The target is a bacterial cytoplasmic protein, possibly a single domain of it. Its binding site combines a lysine- and arginine-rich stretch of loop and strand, a helical patch with aromatic residues, and the first residue of the chain. The binder is a 117-residue nanobody.

Target sequence: MAVQKRPSWASVYAGYPKTASGDLPAAQVFASVFGSGYDTRTFANACATRLSLGLLNAGIQPRKEFPIKEGKFKGKSVTTSAVNMVNWLKSYFGTPDVTVENPLNKEAVETKIGNRKGIYAMLPKSNAAFGASGHVTLWHNRNAVGNNHYTEYARIIYFWELK

Starting nanobody: QVQLVESGGGLVQAGGSLRLSCAASGITFDDSDMAWYRQDPGKQRALVARIFTDGDTYYDDSVKGRFTISRDNAKNTVHLQMNSLKPEDTAVYYCNADDTITLEEYWGQGTQVTVSS

This is the structural model for those sequences.
């Protein structure tokens, strides 16, 4: 499969649900996508959903896991699984610009990524210990949104630059 | 060349059942999310049910409890068991495949389902 052109940082960031200090809370994200009566057993971790909304704002449909029922992107779909999002990113954007296996700490990851902006992903050493299949978010200002880098759990970190 | 061939549509009375089948060839079936969509005249295709590569499923609210999607990776087939059919279920039903590795999407030609009162 041919690697696809990456979207601008600005378009993805503008669509990524956030507050002044971090991620928009999961309940608000899921309510905005599926409605206030959404299935809280199925939908608990919103990291891939937030990134899906950023990608959709840039005109890019991620893996179609669940249809969006409300809002600007009604009729499009989100990916809610972090590991499925990572696999999709590898297929769609190709090889990550940065890969860090078993990072020592956040500073080791920060040194490798530098001042670049883009998509940040973490796959944990243990899904059970972390509580999810991974974490996906955006990286800028030498950090993950909301300081949610989770390097202490990471088996592997990926980064794709968006300019 | 990829082919998705639907079968099992037809005319049925309300309350009845149909089983749609989709035979896939020329795709990597195990890597594909499979789905059934429906199309009403003058409207865009709408998702009815999806079955993921890991066997998890999604159903539109209008069909939950009445329809069951299943897949047979050995035979490269996906099925939609449609029970307790209503006149509102009348539509053309399409098989869909989304390859999760190549990111290619494929569609069948469609099969008519007609539910009479």
């Amino acid at each position: 499969m041919a690697v696809q052109k990456r979207p601008s940082w600005a378009s993805v960031y503008a669509g990524y649900p956030k507050t002044a200090s971090g991620d928009l809370p999961a309940a608000q994200v899921f309510a905005s996508v599926f409605g206030s009566g959404y299935d809280t057993r199925t939908f608990a971790n919103a990291c891939a959903t937030r990134l899906s909304l950023g990608l959709l704002n840039a005109g890019i449909q991620p893996r179609k896991e669940f249809p969006i029922k409300e809002g600007k992107f009604k009729g499009k779909s989100v990916t809610t699984s972090a590991v499925n999002m990572v696999n999709w990113l590898k297929s769609y954007f190709g090889t990550p610009d940065v890969t860090v296996e078993n990072p020592l700490n956040k500073e080791a990851v920060e040194t490798k990524i530098g001042n670049r902006k883009g998509i940040y992903a973490m796959l944990p050493k243990s899904n059970a210990a972390f509580g999810a299949s991974g974490h996906v978010t955006l990286w800028h200002n030498r950090n993950a949104v909301g300081n949610n880098h989770y390097t202490e759990y990471a088996r592997i970190i990926y980064f794709w630059e968006l300019k | 060349q990829v082919q998705l061939v639907e079968s099992g549509g037809g005319l049925v009375q309300a309350g009845g059942s149909l089983r749609l089948s989709c035979a896939a060839s020329g795709i990597t079936f195990d890597d594909s999310d499979m789905a059934w969509y429906r199309q009403d005249p003058g409207k865009q295709r709408a998702l009815v049910a999806r079955i993921f590569t890991d066997g998890d499923t999604y159903y539109d609210d209008s069909v939950k409890g009445r329809f069951t999607i299943s897949r047979d990776n050995a035979k490269n087939t996906v099925h939609l068991q449609m029970n307790s059919l209503k006149p509102e279920d009348t539509a053309v039903y399409y098989c869909n495949a989304d390859d999760t590795i190549t990111l290619e999407e494929y569609w069948g030609q469609g099969t008519q389902v007609t539910v009479s009162s």

All structures and binding outcomes here are computed, not measured. Numbering runs sequentially along each chain and follows no antibody scheme.

At the start, binder D33 forms a salt bridge with target R63, binder D98 and E105 with target K64, and binder D61 with target K69. Binder L47, R50, F52 and Y58 line target residues K64 to P67, while binder L103 nestles among target M1, W88, S91 and Y92. Each mutant is made from, and compared with, the incumbent, the best nanobody so far.

## Mutant 1

Combining R to G at position 50, D to Q at position 98 and L to Y at position 103 seems to diminish predicted affinity sharply. The original residues contact target K64 and the helical patch. The mutant has no reliable placement on the target, and the three effects cannot be separated.

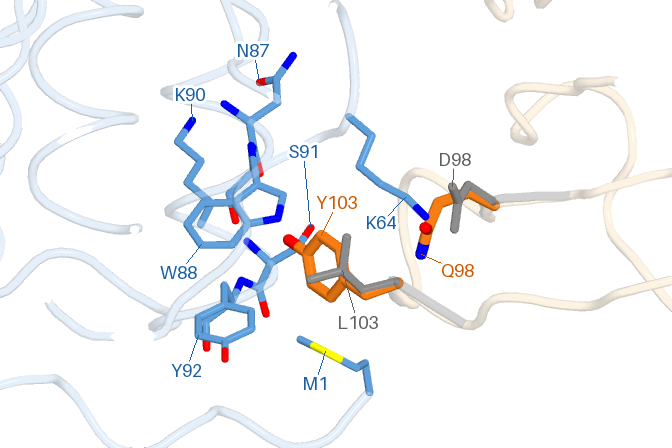
L to Y at position 103 and D to Q at position 98 are overlaid on the earlier pose, with old side chains gray, new ones orange and target residues, including K64 and W88, blue. In every panel, a dashed line is a polar contact in that particular model; a bond that most other predictions lack is treated as absent in the text.

## Mutant 2

The change of R to K at position 50, Y to H at position 58 and D to H at position 98 seems to hurt modelled binding badly. No dependable binding geometry emerges. Disturbed packing on target F66 and P67, or weaker contact with target K64, could contribute.

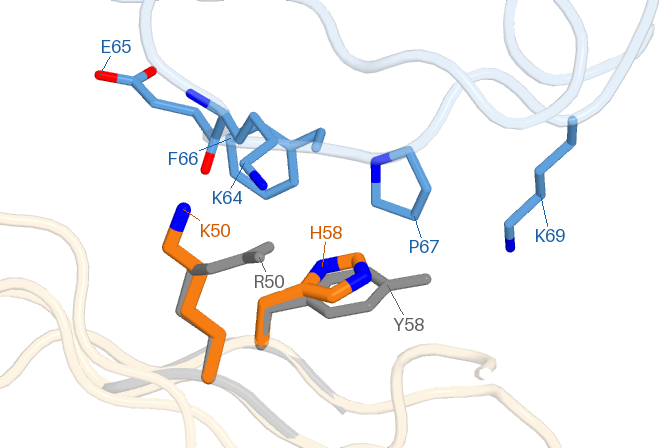
Y to H at position 58 and R to K at position 50 appear on the earlier pose beside target K64, F66 and P67.

## Mutant 3

Consider D to N at position 33, R to W at position 50 and Y to W at position 58, which together tend to worsen predicted binding greatly. They remove the charge paired with target R63 and add bulky rings that may crowd the strand, although the mutant's placement is uncertain.

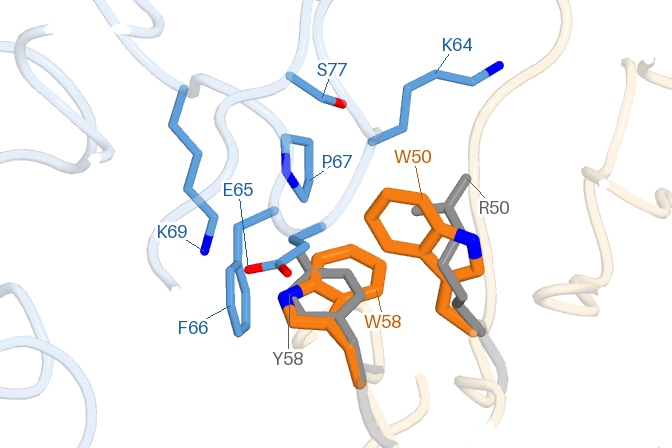
Y to W at position 58 and R to W at position 50 appear on the earlier pose along target K64 to P67.

## Mutant 4

Combining D to E at position 98, T to V at position 100 and L to N at position 103 seems to diminish computed affinity severely. No convincing complex results. A polar asparagine may be a poor substitute for leucine against target W88 and Y92, but this mutant does not isolate it.

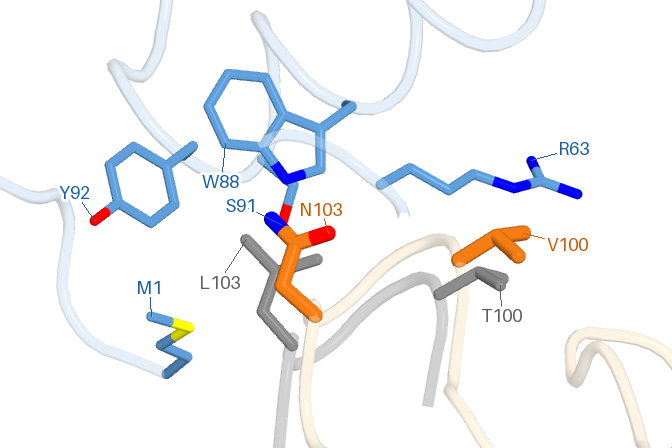
L to N at position 103 and T to V at position 100 are shown with target R63, W88 and Y92.

## Mutant 5

The change of D to N at position 54, D to E at position 98 and T to V at position 100 seems to help predicted binding, and this mutant becomes the incumbent. In CDR3, V100 rests against target R63, which threonine only grazes; a methyl in place of a hydroxyl may suit the arginine's hydrocarbon stem. Binder E104 also gains contact with target M1. E98 gives up the salt bridge to target K64, and N54 in CDR2, like its predecessor, makes no steady contact.

No single mutation can take the credit. Mutant 4 shares two of them, however, which points to N103 as its likely problem.

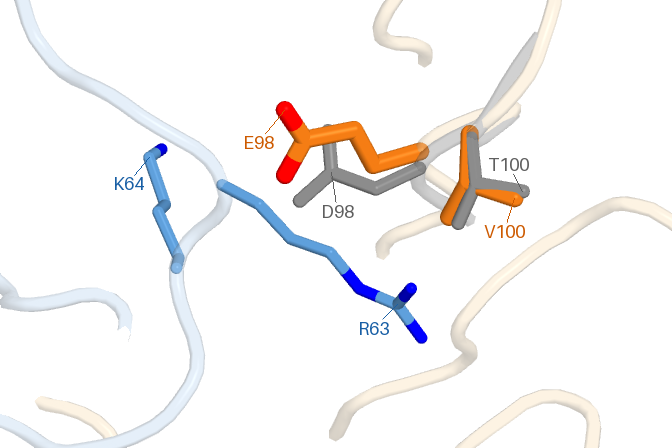
T to V at position 100 and D to E at position 98 are shown with target R63 and K64.

## Mutant 6

Consider F to L at position 52, Y to E at position 58 and I to T at position 101, which together tend to worsen modelled binding greatly. CDR2 loses the two rings lying along target E65 to P67, plausibly a costly loss of packing. The new contacts cannot be assigned.

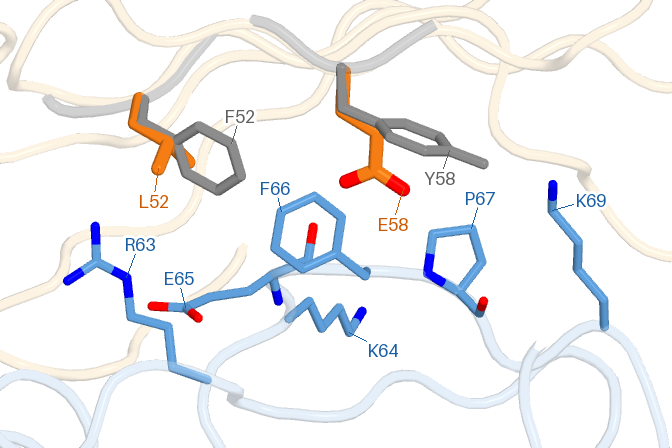
F to L at position 52 and Y to E at position 58 appear on the earlier pose along target E65 to P67.

## Mutant 7

L to Y at position 103 seems to diminish predicted affinity sharply. Tyrosine still touches target M1, W88 and S91, but trades Y92 for R63. Although binder F52 gains contact with target F66, two backbone hydrogen bonds disappear: binder I101 to target S91, and binder T102 to target M1. The larger ring probably pushes CDR3 out of register.

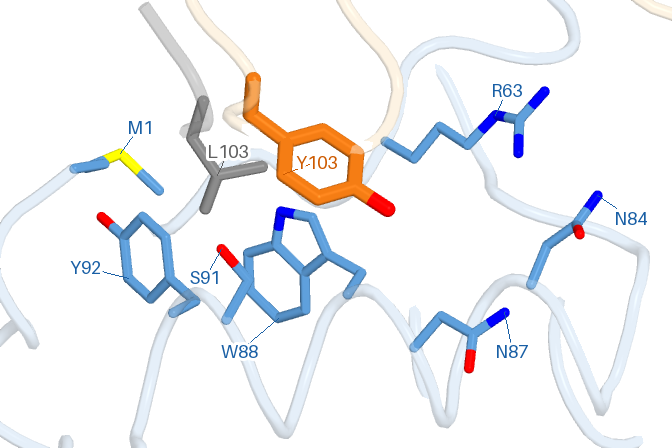
L to Y at position 103 is shown among target M1, R63, W88, S91 and Y92.

## Mutant 8

The change of D to N at position 33, V to T at position 100 and L to G at position 103 seems to hurt computed binding badly. It alters two partners of target R63 and deletes the side chain facing the helical patch. Either could explain why no trustworthy complex forms.

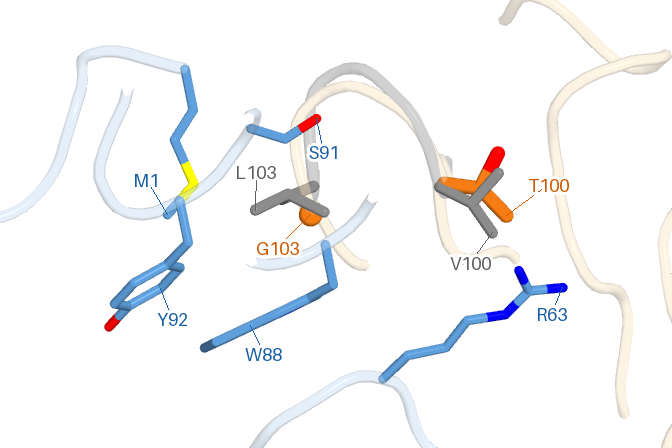
L to G at position 103 and V to T at position 100 appear on the earlier pose near target R63, W88 and Y92.

## Mutant 9

Consider F to Y at position 52, T to I at position 102 and E to F at position 104, which together tend to worsen predicted binding greatly. In the incumbent, F52 lies against target E65 and the other two contact target M1. The mutant's placement is unresolved, so contacts do not reveal the cause.

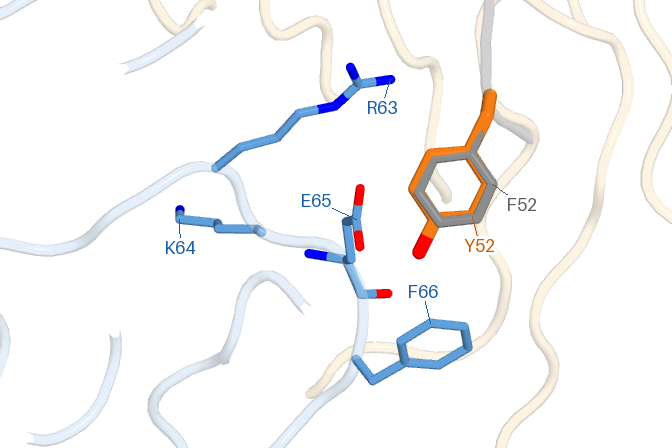
F to Y at position 52 appears on the earlier pose beside target R63 to F66.

## Mutant 10

Combining D to E at position 33, F to N at position 52 and L to M at position 103 seems to diminish modelled affinity severely. E33 keeps the charge that pairs with target R63 and M103 stays hydrophobic, but both change shape, and N52 offers target E65 no ring. Without a reliable geometry, all three remain suspects.

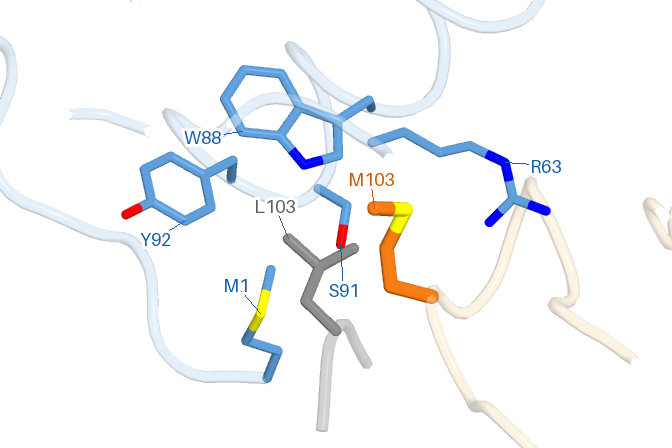
L to M at position 103 is shown with target M1, W88 and Y92.

## Mutant 11

The R to Y change at position 50 seems to hurt predicted binding badly. In the incumbent, this CDR2 arginine lies along target K64 and hydrogen-bonds to its backbone. The mutant finds no clear placement, suggesting that a rigid ring cannot reproduce arginine's reach and hydrogen bonding.

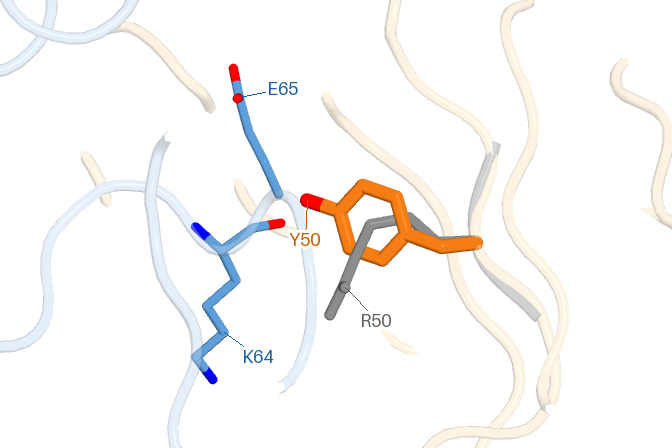
R to Y at position 50 appears on the earlier pose beside target K64 and E65.

## Mutant 12

Consider T to H at position 53, which tends to worsen computed binding. Both residues at this CDR2 position only brush target R63, so the contacts leave the decline unexplained.

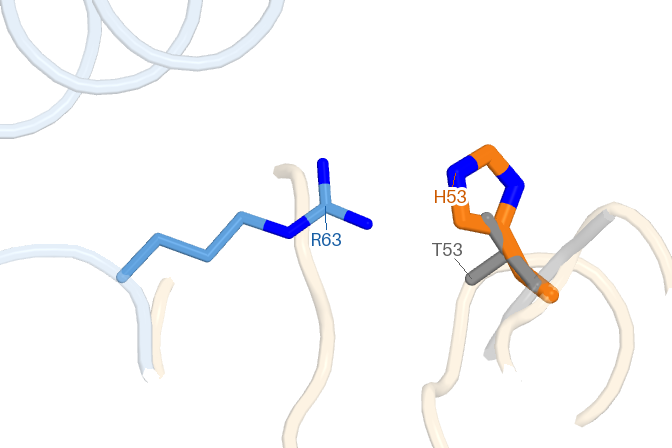
T to H at position 53 is shown with target R63.

## Mutant 13

F to E at position 52 seems to diminish predicted affinity sharply. A carboxylate replaces the ring resting on target E65. Lost packing and charge repulsion are both plausible, though no dependable structure confirms either.

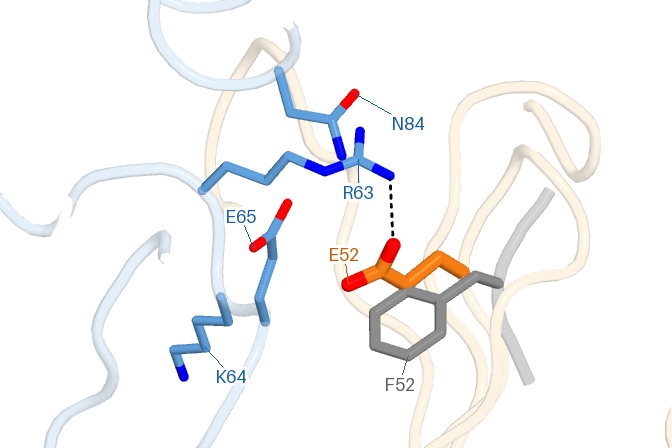
F to E at position 52 is shown with target R63, K64 and E65.

## Mutant 14

The change of D to Y at position 33, R to E at position 50 and T to N at position 102 seems to hurt modelled binding badly. It removes the acidic partner of target R63, reverses a charge near target K64 and E65, and alters a residue bonded to target M1. The complex is too uncertain to apportion the damage.

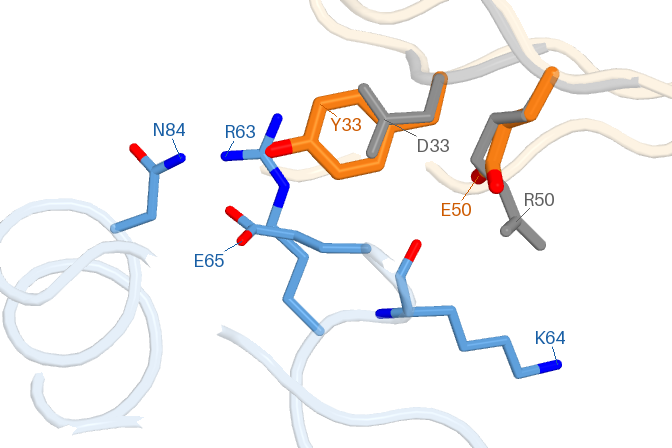
D to Y at position 33 and R to E at position 50 appear on the earlier pose near target R63 to E65.

## Mutant 15

Consider T to I at position 102, which tends to improve predicted binding and is carried into the incumbent. Both residues make the same main-chain hydrogen bond with target M1, so contacts do not explain the gain. Isoleucine may steady CDR3 or add nonpolar cover nearby. The decline in mutant 9 therefore probably involves Y52, F104 or both.

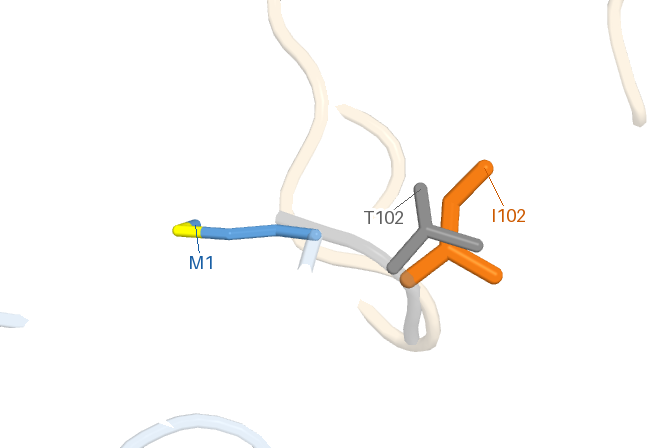
T to I at position 102 is shown with target M1.

## Mutant 16

Combining F to M at position 52, L to K at position 103 and E to W at position 105 seems to diminish computed affinity severely. The mutations remove the ring on target E65 and F66, bring a charge to the helical patch and eliminate the acid paired with target K64. Each may contribute, and no credible placement remains.

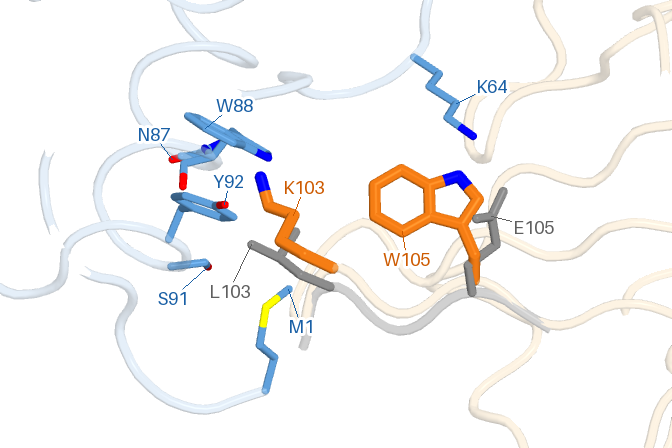
L to K at position 103 and E to W at position 105 appear on the earlier pose near target K64, W88 and Y92.

## Mutant 17

The F to I change at position 52 seems to hurt predicted binding. Phenylalanine sits against target E65 and F66, whereas isoleucine merely skims target R63 to E65. Binder T53 gains a hydrogen bond to target R63 and binder E98 a salt bridge to target K64, but binder L103 loses target W88. Hydrophobicity alone apparently cannot replace the flat ring.

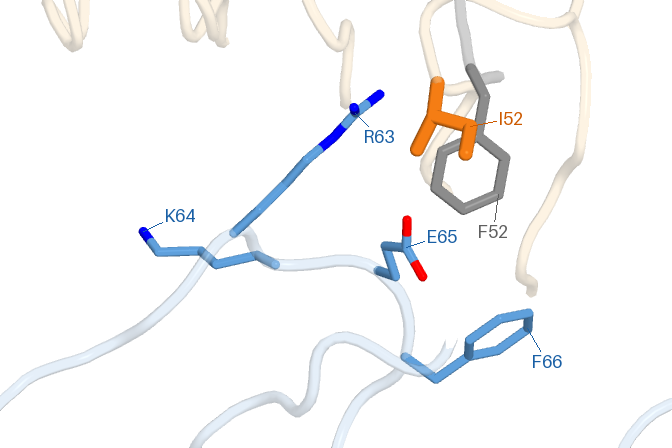
F to I at position 52 is shown with target R63 to F66.

## What the predictions favor

The best design is mutant 15, carrying D to N at position 54, D to E at position 98, T to V at position 100 and T to I at position 102. It is predicted to bind far better than the start, with moderate confidence in its interface.

Final nanobody: QVQLVESGGGLVQAGGSLRLSCAASGITFDDSDMAWYRQDPGKQRALVARIFTNGDTYYDDSVKGRFTISRDNAKNTVHLQMNSLKPEDTAVYYCNAEDVIILEEYWGQGTQVTVSS

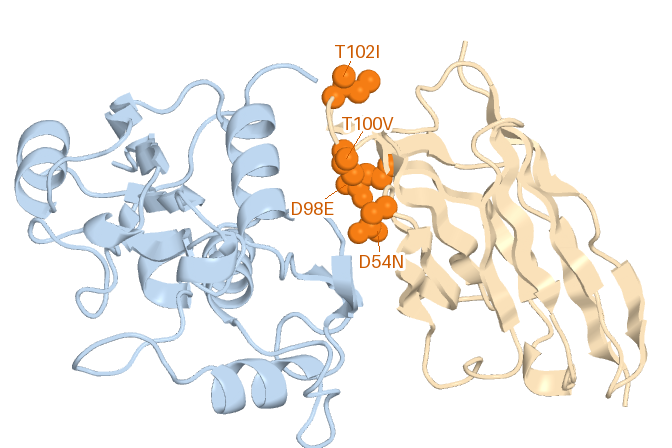
The final complex shows the target in pale blue and the binder in pale orange, with side chains that differ from the start as orange spheres.

The predictions favor a binder that meets the target's basic residues with acids: D33 for target R63, E105 for target K64 and D61 for target K69, although none is tested alone. Along target K64 to P67, they favor binder R50 for backbone hydrogen bonds and F52 for packing, supported by Y58 and framework L47.

In CDR3, they favor a nonpolar run, with V100 on target R63, I101 and I102 bonding through the backbone to target S91 and M1, and a compact L103 against target W88 and Y92. Next to it, binder E104 bonds to the backbone of target M1. The single mutations argue against tyrosine at positions 50 and 103, glutamate or isoleucine at position 52, and histidine at position 53. Modelled binding is best when R50, F52 and L103 stay intact and nonpolar side chains are added beside the existing CDR3 contacts.